Sequence determinants of a predicted minibinder interface on a bacterial VOC domain-containing protein

The target was a bacterial VOC domain-containing protein, a member of a superfamily that includes many metal-dependent enzymes. The binder was a minibinder of 93 residues. Every structure and every outcome below was computed, not measured: the outcomes rest on a model's own score for the interface, and whether any of these designs binds is unknown.

Target sequence: MPQLQNALSHVSLGTNQFEQAIAFYDAVLAPLGIRRVHDLSEHRAIAYGRAFPELWIQAPHDGQPAQTANGVHIAFLAENNAQVDAFYAAALAHGAKPDGAPGKRPHYGDAYYGCFVRDLDGHKIEAMAWNE

Starting binder sequence: GALEEYLKEMLEENLSKEELIEKLAEEIKEMRKELEGKSEEEIEKEMVKEVEKAHNEGEKPSPRTIAAILVLAGLPGFKKKDPEEFVRELLEQ

Modelled complex:
């Protein structure tokens, strides 16, 4: 009987600029070892993950403009601080806005090291590592 | 590590770690002179504009553009640390 280790199957983010968004996510997720795992670009959707689809980037199903939601963000798990730093550098080089430089944040625990940016559509995203 | 590898790829140069540090530290040194007297908030705004301009123009990232990204990544320590130390600490995390 299979064991479910993750509570979330996936998250989906809508984009108003599909081609630019997938180029962005290709670049920023690569340092984290996260790659395209399903390519449905003919339907304007790409799934990213390590082994199975964990993040979908897609044009909104209803054809209306994608929007951000205040207070929502998506965090990607990095293996170490250097991957967090590489994610941040890649994001800024590919058009993201900074929203929190890489660093420790004691409120999240002593092991935390992470950064935040706004992607091309304004979605808040994070890369972080646990340093035990 | 991953940051060092990414930066070498961005520059499209076959640099040793020490050559990369030296190249970027020179840019950091010049930026510190140009940004003297500015607050962290002002520095952030200026570095974002510089990185955005390079991206929007489709330019190959220059050592200066990469240095601007590093300033943004290490902003709290940018004005306090020796330029070489600043770059080295970011690459060696």
């Amino acid at each position: 009987m299979p064991q479910l280790q993750n509570a979330l199957s996936h998250v989906s983010l809508g984009t108003n600029q599909f081609e630019q968004a997938i180029a962005f996510y290709d670049a920023v997720l690569a340092p984290l070892g996260i790659r395209r795992v399903h390519d449905l670009s003919e339907h304007r959707a790409i799934a990213y993950g390590r082994a199975f689809p964990e993040l979908w980037i897609q044009a909104p199903h209803d054809g209306q403009p994608a929007q951000t939601a205040n207070g929502v963000h998506i965090a990607f798990l990095a293996e170490n601080n250097a991957q967090v730093d590489a994610f941040y550098a890649a994001a800024l080089a590919h058009g993201a806005k900074p929203d929190g430089a890489p660093g420790k944040r004691p409120h999240y625990g002593d092991a935390y090291y992470g950064c935040f940016v706004r992607d091309l559509d304004g979605h808040k995203i994070e890369a972080m590592a646990w340093n035990e | 590590g991953a940051l060092e590898e990414y930066l070498k790829e961005m520059l499209e140069e076959n640099l040793s770690k020490e050559e990369l540090i030296e190249k970027l530290a020179e840019e950091i040194k010049e930026m510190r002179k140009e940004l003297e007297g500015k607050s962290e908030e002002e520095i952030e705004k200026e570095m974002v504009k510089e990185v955005e301009k390079a991206h929007n123009e489709g330019e190959k990232p220059s050592p200066r553009t990469i240095a601007a990204i590093l300033v943004l990544a290490g902003l709290p320590g940018f004005k306090k640390k020796d330029p070489e130390e600043f770059v080295r600490e970011l690459l060696e995390q």

The binder covered one face of a target helix running from Ala82 to His94, together with the segment that follows it, from Gly95 to Pro102. This surface is rich in alanine and therefore shallow, with Leu92 and Tyr88 as its larger nonpolar features. Charge is sparse: Asp85 lies on the helix and Lys97 on the neighboring strand, close to Pro98. In the starting model, Tyr6 on the binder's first helix packed against target Ala89 and Ala90. Val48, Val51, Glu52 and His55 on the third helix faced Pro98, Leu92, Lys97 and the end of the target helix, respectively. Ile69, Leu72 and Ala73 on the fourth helix lay against Tyr88, Ala89, Leu92, Ala93 and Pro102, while Gln93, at the C-terminus, reached Asp85 and Tyr113. Each variant below was built on the current lead, the best design up to that point.

1. The first variant combined V48A and I69Y. Val48, on helix 3, had packed against target Pro98, and Ile69, on helix 4, against Ala89, Leu92 and Ala93. The pair was strongly disfavored by the calculation, and the starting design remained the current lead. The model gave no reliable placement for either new residue. Alanine offers less nonpolar surface than valine, and tyrosine is bulkier and more polar than isoleucine; either change may have disturbed the packing, and the variant does not separate them.

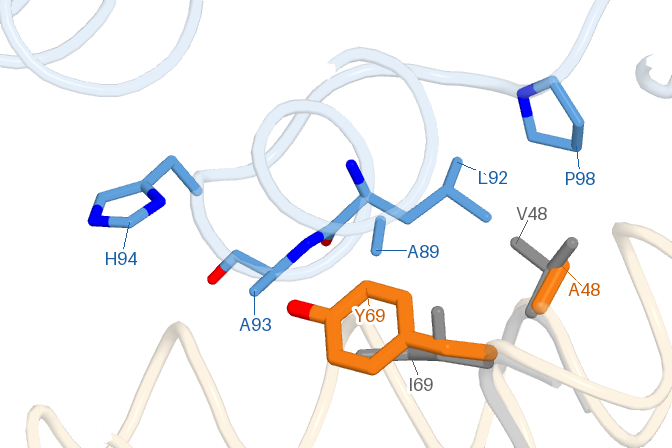
Close-up of V48A and I69Y laid onto the earlier design's pose, with the old side chains in gray, the new ones in orange and target residues Ala89, Leu92, Ala93, His94 and Pro98 in blue. In every panel, a dashed line is a polar contact in that particular model; the discussion ignores those that don't recur across predictions.

2. The second variant carried H55N and A73I. His55, on helix 3, had hydrogen-bonded to the backbone of target Ala93 and packed on His94 and Gly95; Ala73, on helix 4, had touched Tyr88 and Pro102. Predicted affinity rose sharply, and this variant became the current lead. Asn55 now hydrogen-bonded to the backbone of Leu92, and Ile73 added Asp85 to the two contacts alanine had made. Gln93 also came to rest on Asn81. The larger nonpolar side chain at position 73 probably buried more surface, though the share owed to each substitution is unknown.

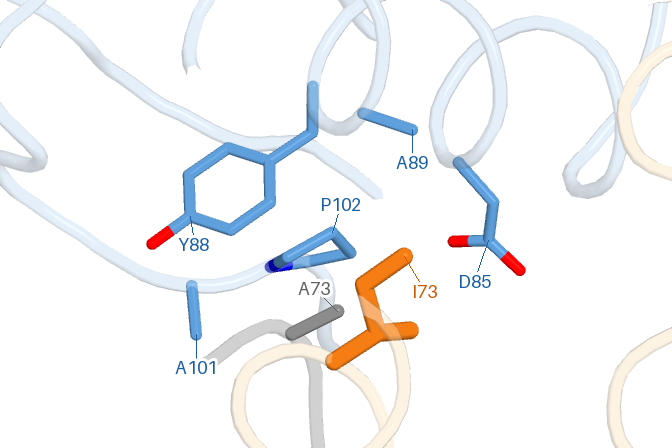
Close-up of A73I with target residues Asp85, Tyr88, Ala89, Ala101 and Pro102.

3. I69Y was then tried again, this time with G77R. Ile69 still packed on Ala89, Leu92 and Ala93, whereas Gly77, in a loop after helix 4, had no steady contact with the target. The combination was predicted to be highly deleterious and was not carried forward. Neither Tyr69 nor Arg77 could be placed with confidence. Since I69Y was common to this variant and the first, a poor fit of the larger, more polar ring among the target's alanines is a reasonable suspicion, but not an isolated finding.

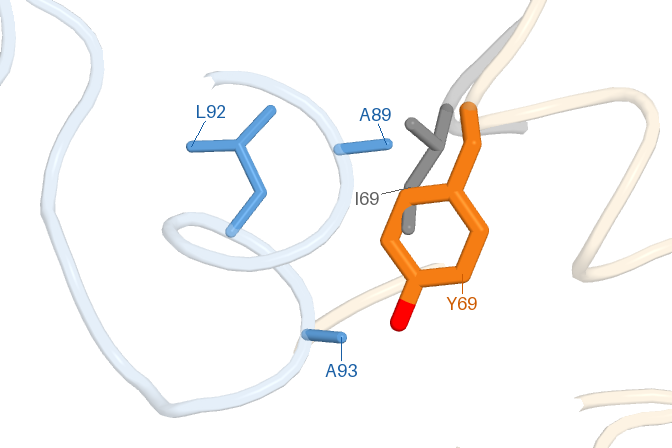
Close-up of I69Y with target residues Ala89, Leu92 and Ala93.

4. The next variant paired E52D with I73A. Glu52, on helix 3, formed a salt bridge with target Lys97, and Ile73 packed on Asp85, Tyr88 and Pro102. The calculation expected a large reduction in affinity, so the current lead was kept. Asp52 nevertheless retained the salt bridge, and Ala73 kept Tyr88 and Pro102 while losing Asp85. The loss of nonpolar surface at position 73 may have contributed, but the modelled contacts look too similar to explain so large a fall.

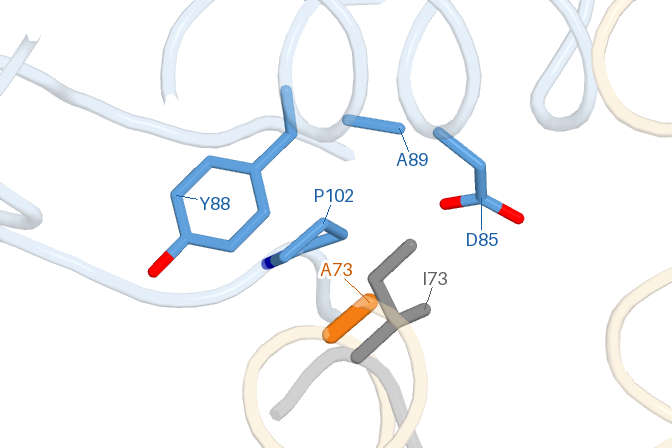
Close-up of I73A with target residues Asp85, Tyr88, Ala89 and Pro102.

5. I73A returned in the company of G77R. Ile73 had the same three contacts as before, and Gly77 still had none. This time the pair was predicted to strengthen binding, and it became the current lead. The binder shifted on the target. Arg77 formed a salt bridge with Asp85, Ala73 moved onto Ala89, Tyr6 gained Ala93 and His94, and Glu44 hydrogen-bonded to the backbone of Ala101. Contacts from Ala2 and Leu3 to Ala82, Gln83 and Asp85 were given up. The attraction between arginine and aspartate is a likely contributor, and alanine at position 73 was evidently acceptable in this new arrangement.

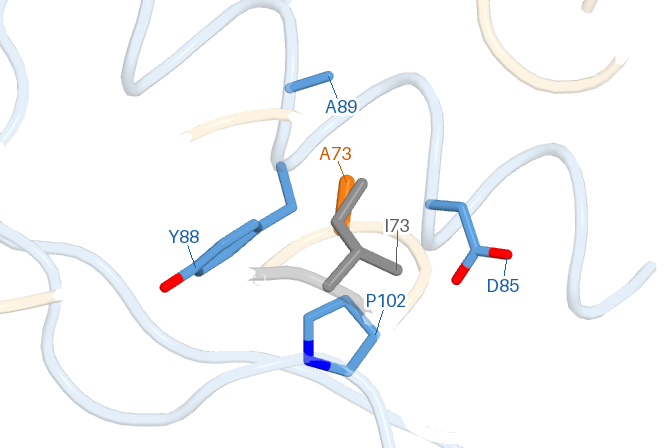
Close-up of I73A with target residues Asp85, Tyr88, Ala89 and Pro102.

6. The sixth variant contained E44D and Q93E. Glu44, on helix 3, hydrogen-bonded to the backbone of Ala101 and packed on the same residue; Gln93 now lay on Ala82. Binding was predicted to weaken greatly, and the lead did not change. No dependable contact was modelled for Asp44 or Glu93. Aspartate is shorter than glutamate and may not have reached Ala101 as well, while Glu93 brought a negative charge to the end of the binder nearest Asp85. Which of the two mattered more cannot be told.

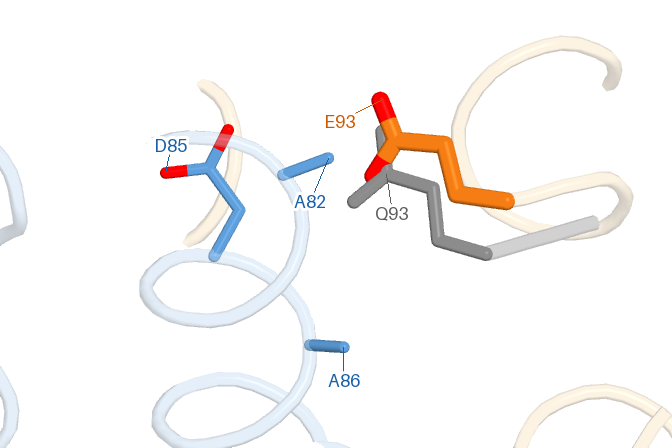
Close-up of Q93E laid onto the earlier design's pose, with target residues Ala82, Asp85 and Ala86.

7. L90F and Q93M were introduced together near the C-terminus. Leu90, on helix 5, had only grazed Asp85, and Gln93 packed on Ala82. The calculation favored the variant, which was carried forward as the current lead. Phe90 packed on Asp85 and Ala89, and Met93 spread across Ala82, Gln83 and Ala86. Both substitutions supplied more nonpolar surface to a stretch of target helix made largely of alanine, which plausibly accounts for the gain, although neither was tested alone.

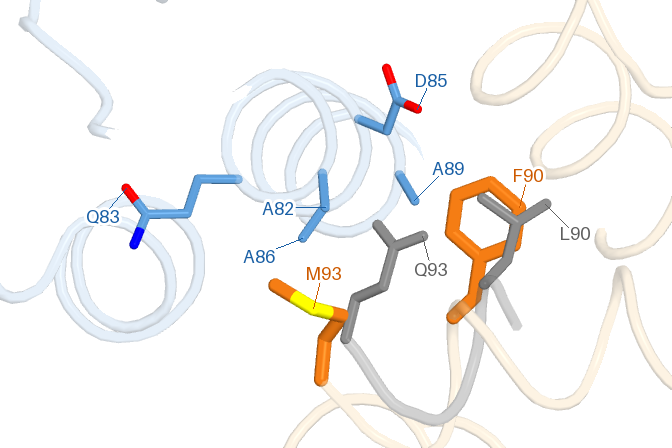
Close-up of L90F and Q93M with target residues Ala82, Gln83, Asp85, Ala86 and Ala89.

8. Y6N and I69Y formed the eighth variant. Tyr6, on helix 1, packed on Ala93 and His94, and Ile69 on Ala89 and Leu92. Predicted affinity fell steeply, and the lead stood. Asn6 kept only His94. Tyr69 held Leu92 and exchanged Ala89 for Ala93, while Leu72 gained Leu92 and Ala73 gained Tyr88. The loss of an aromatic ring at position 6 is one likely cost; the new contacts elsewhere did not compensate in the prediction.

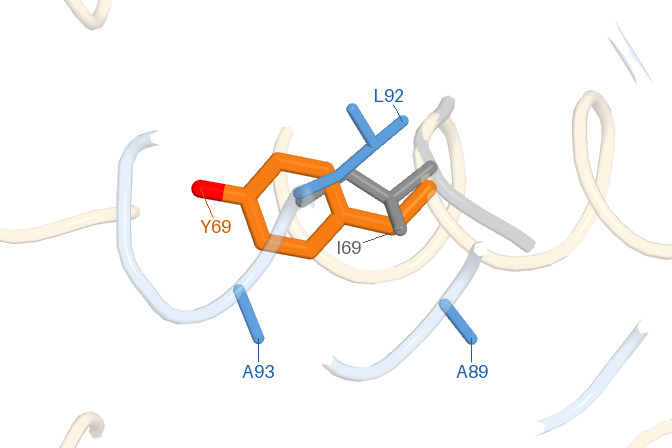
Close-up of I69Y with target residues Ala89, Leu92 and Ala93.

9. This variant joined E52Y to L72M. In the current lead Glu52 packed on Pro98, and Leu72, on helix 4, on Tyr88. The pair was predicted to be strongly deleterious and was set aside. Tyr52 touched both Lys97 and Pro98, Met72 stayed on Tyr88, and Tyr6 gained a hydrogen bond to the backbone of Ala93. Val51, however, lost Leu92 and Pro98. The bulk of tyrosine may have displaced its neighbor, so that local gains came at the expense of nonpolar packing.

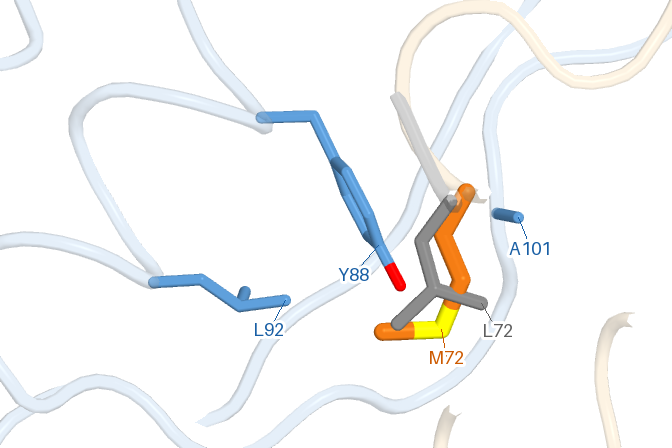
Close-up of L72M with target residues Tyr88, Leu92 and Ala101.

10. L7K and R77Y were combined next. Leu7, on helix 1, made marginal contact with Ala93, and Arg77 held its salt bridge with Asp85. The variant was expected to reduce affinity, by a clear but less drastic margin, and the lead was retained. Tyr77 hydrogen-bonded to Asp85, but Lys7 had no steady contact. Ala2 gained Ala90 and Asn55 gained Gly95, while Tyr6 lost Ala93 and His94. An uncharged tyrosine cannot replace arginine's charge attraction to aspartate, which may explain part of the decline.

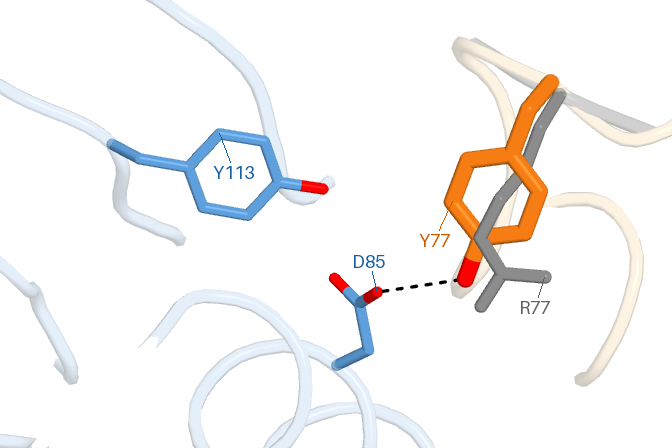
Close-up of R77Y with target residues Asp85 and Tyr113.

11. L72F and A73D altered adjacent positions on helix 4. Leu72 packed on Tyr88 and Ala73 on Ala89. The calculation strongly disfavored the change, leaving the lead in place. Neither Phe72 nor Asp73 received a convincing position. A charged aspartate is poorly suited to a nonpolar contact with alanine and also lies in the region of the negative Asp85, but the effect of the larger Phe72 was not separated from it.

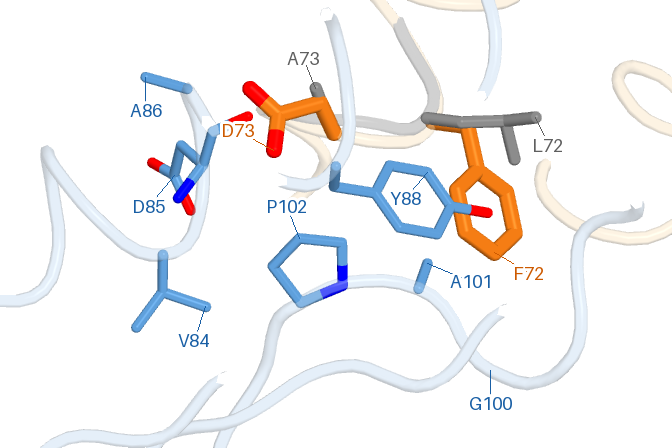
Close-up of L72F and A73D laid onto the earlier design's pose, with target residues Val84, Asp85, Ala86, Tyr88, Gly100, Ala101 and Pro102.

12. E44S was tested with L75I. Glu44 retained its hydrogen bond to the backbone of Ala101 and its packing there, and Leu75, in the loop after helix 4, brushed the same residue. A severe loss of binding was predicted, and the variant was dropped. The contacts of Ser44 and Ile75 were both left unresolved. Serine is much shorter than glutamate, so a lost reach to Ala101 is the simpler inference; L75I was a milder change in size and polarity.

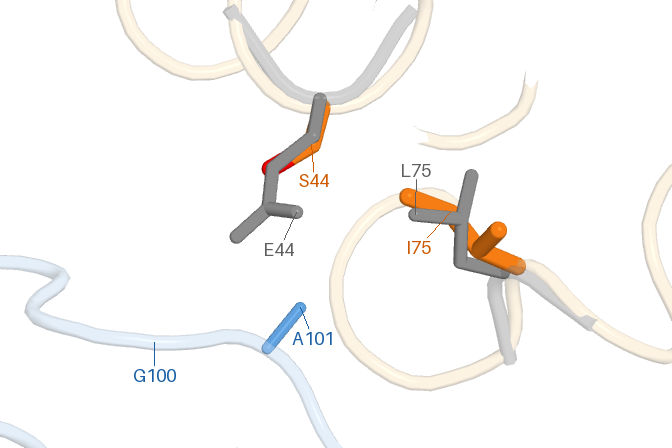
Close-up of E44S and L75I laid onto the earlier design's pose, with target residues Gly100 and Ala101.

13. E52M and A73N followed. Glu52 packed on Pro98 and Ala73 on Ala89. Together they were predicted to weaken binding markedly, so the lead was unchanged. The model settled on no firm contacts for Met52 or Asn73. Asparagine placed a larger, polar group where a small nonpolar one had been, which may have been unfavorable beside Ala89; the part played by Met52 remains open.

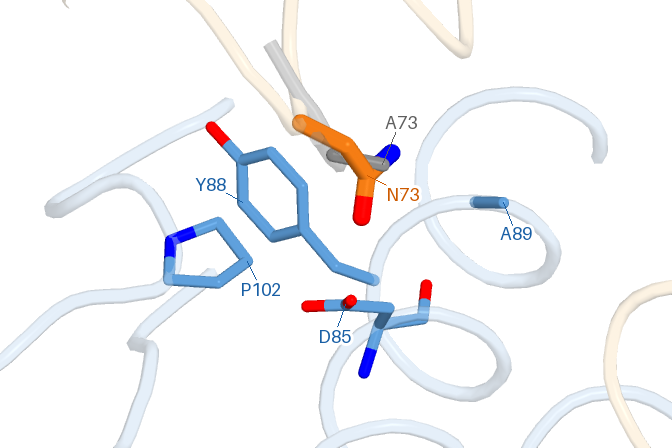
Close-up of A73N with target residues Asp85, Tyr88, Ala89 and Pro102.

14. E44A and F90V reduced two side chains at once. Glu44 had its hydrogen bond and packing at Ala101, and Phe90 packed on Asp85 and Ala89. Predicted affinity dropped heavily, and the current lead persisted. Contacts for Ala44 and Val90 could not be assigned. Alanine has no side-chain group able to form the hydrogen bond, and valine offers less nonpolar surface than phenylalanine, so both losses could have contributed.

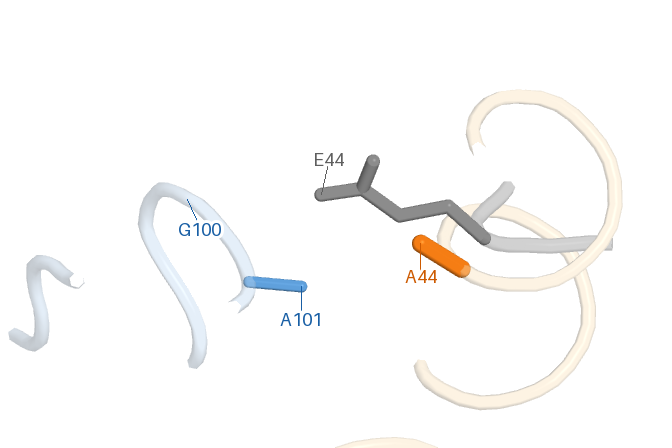
Close-up of E44A laid onto the earlier design's pose, with target residues Gly100 and Ala101.

15. E52N was joined by L70V. Glu52 packed on Pro98, and Leu70, on helix 4, made slight contact with Ala89. The outcome was again highly unfavorable in the calculation, and the lead was kept. Asn52 sat only loosely near Lys97 and Pro98, and Val70 had no lasting contact. Met93 gained Asp85 as Phe90 lost it. The shorter, uncharged asparagine probably engaged the Lys97 and Pro98 edge less well, but these modest changes do not fully explain the size of the fall.

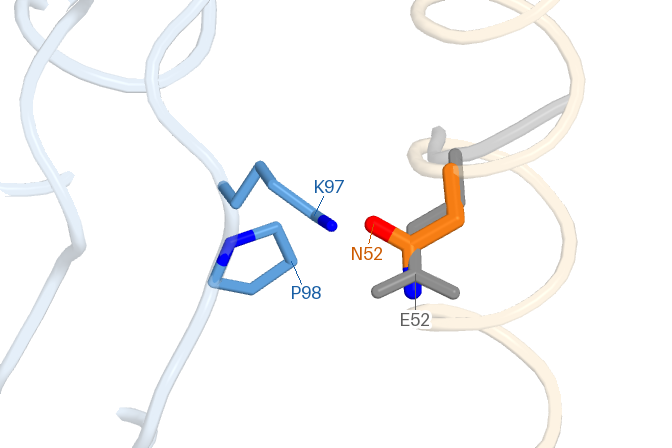
Close-up of E52N with target residues Lys97 and Pro98.

16. E44Q and E52A removed two negative charges from helix 3. Glu44 bonded to the backbone of Ala101 and packed on it, and Glu52 packed on Pro98. The variant was predicted to be far weaker and was not adopted. Neither Gln44 nor Ala52 was modelled with usable confidence. Glutamine is close to glutamate in size and can still hydrogen-bond, so length alone would not account for a loss at position 44; the missing charge, or the truncation at position 52, may have mattered.

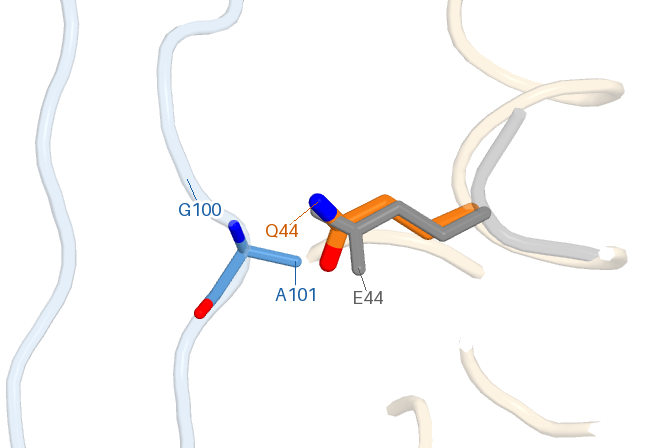
Close-up of E44Q laid onto the earlier design's pose, with target residues Gly100 and Ala101.

17. N55D was paired with A73M. Asn55 now hydrogen-bonded to the backbone of Ala96, and Ala73 packed on Ala89. A large loss of affinity was predicted, and the lead remained. The binder shifted again: Asp55 made only weak contact with Ala93, His94 and Gly95, while Met73 reached Asp85, Tyr88 and Pro102. Ala2 and Leu3 regained contacts with Gln83, Asp85 and Ala86, but Tyr6 lost Ala93 and His94, and Glu44 lost its hydrogen bond to Ala101. The larger methionine may have been incompatible with the lead's close approach at position 73.

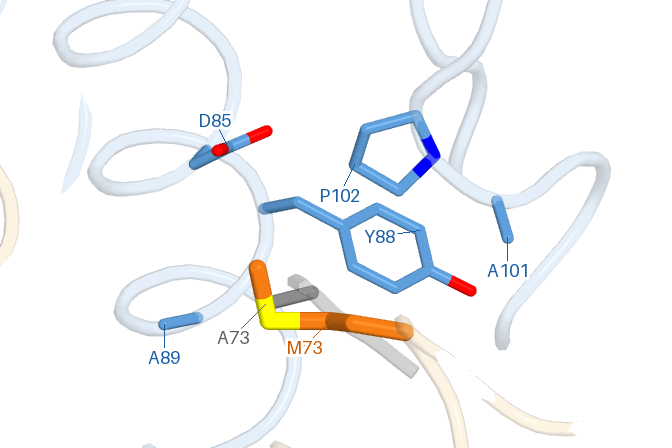
Close-up of A73M with target residues Asp85, Tyr88, Ala89, Ala101 and Pro102.

The best design overall was therefore the lead established by L90F and Q93M. It differed from the starting sequence by H55N, G77R, L90F and Q93M, with position 73 back to alanine, and its predicted affinity was far higher than that of the start.

Final binder sequence: GALEEYLKEMLEENLSKEELIEKLAEEIKEMRKELEGKSEEEIEKEMVKEVEKANNEGEKPSPRTIAAILVLAGLPRFKKKDPEEFVREFLEM

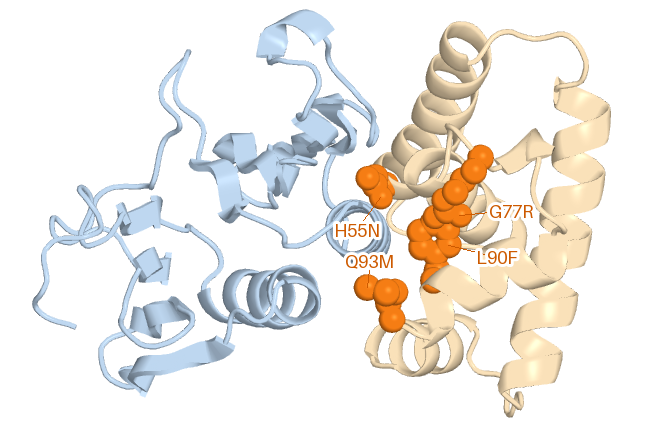
The whole final complex, with the target in pale blue, the binder in pale orange and the side chains that differ from the start as orange spheres.

Taken together, the predictions favor a binder that lays nonpolar side chains along the alanine-rich helix and adds a few well-placed polar ones at its edges. Ile69 and Leu72 supplied the center, against Ala89, Leu92 and Tyr88; every variant with I69Y fared badly, as did both substitutions of Leu72, though always with a partner change. Tyr6 covered Ala93 and His94, Val48 and Val51 covered Pro98, and Phe90 and Met93 extended the nonpolar contact toward Ala82.

Position 73 depended on context. Isoleucine accompanied an early gain, but once the binder had shifted, small alanine was retained, and aspartate, asparagine and methionine all appeared in disfavored variants. Arginine at position 77 suited Asp85, a pairing supported by the weaker prediction when tyrosine replaced it alongside L7K. Asparagine at position 55 could hydrogen-bond to the backbone near the end of the target helix.

Glutamate is the side chain the predictions favor at positions 44 and 52, near Ala101 and near Lys97 and Pro98. Every replacement tried at either position coincided with a large predicted loss, but each came with another substitution, so the evidence is consistent rather than conclusive. What the predictions advise against is added negative charge near Asp85, bulky or polar groups pressed against the alanines at positions 69 and 73, and shortened side chains where glutamate reaches the target's edge.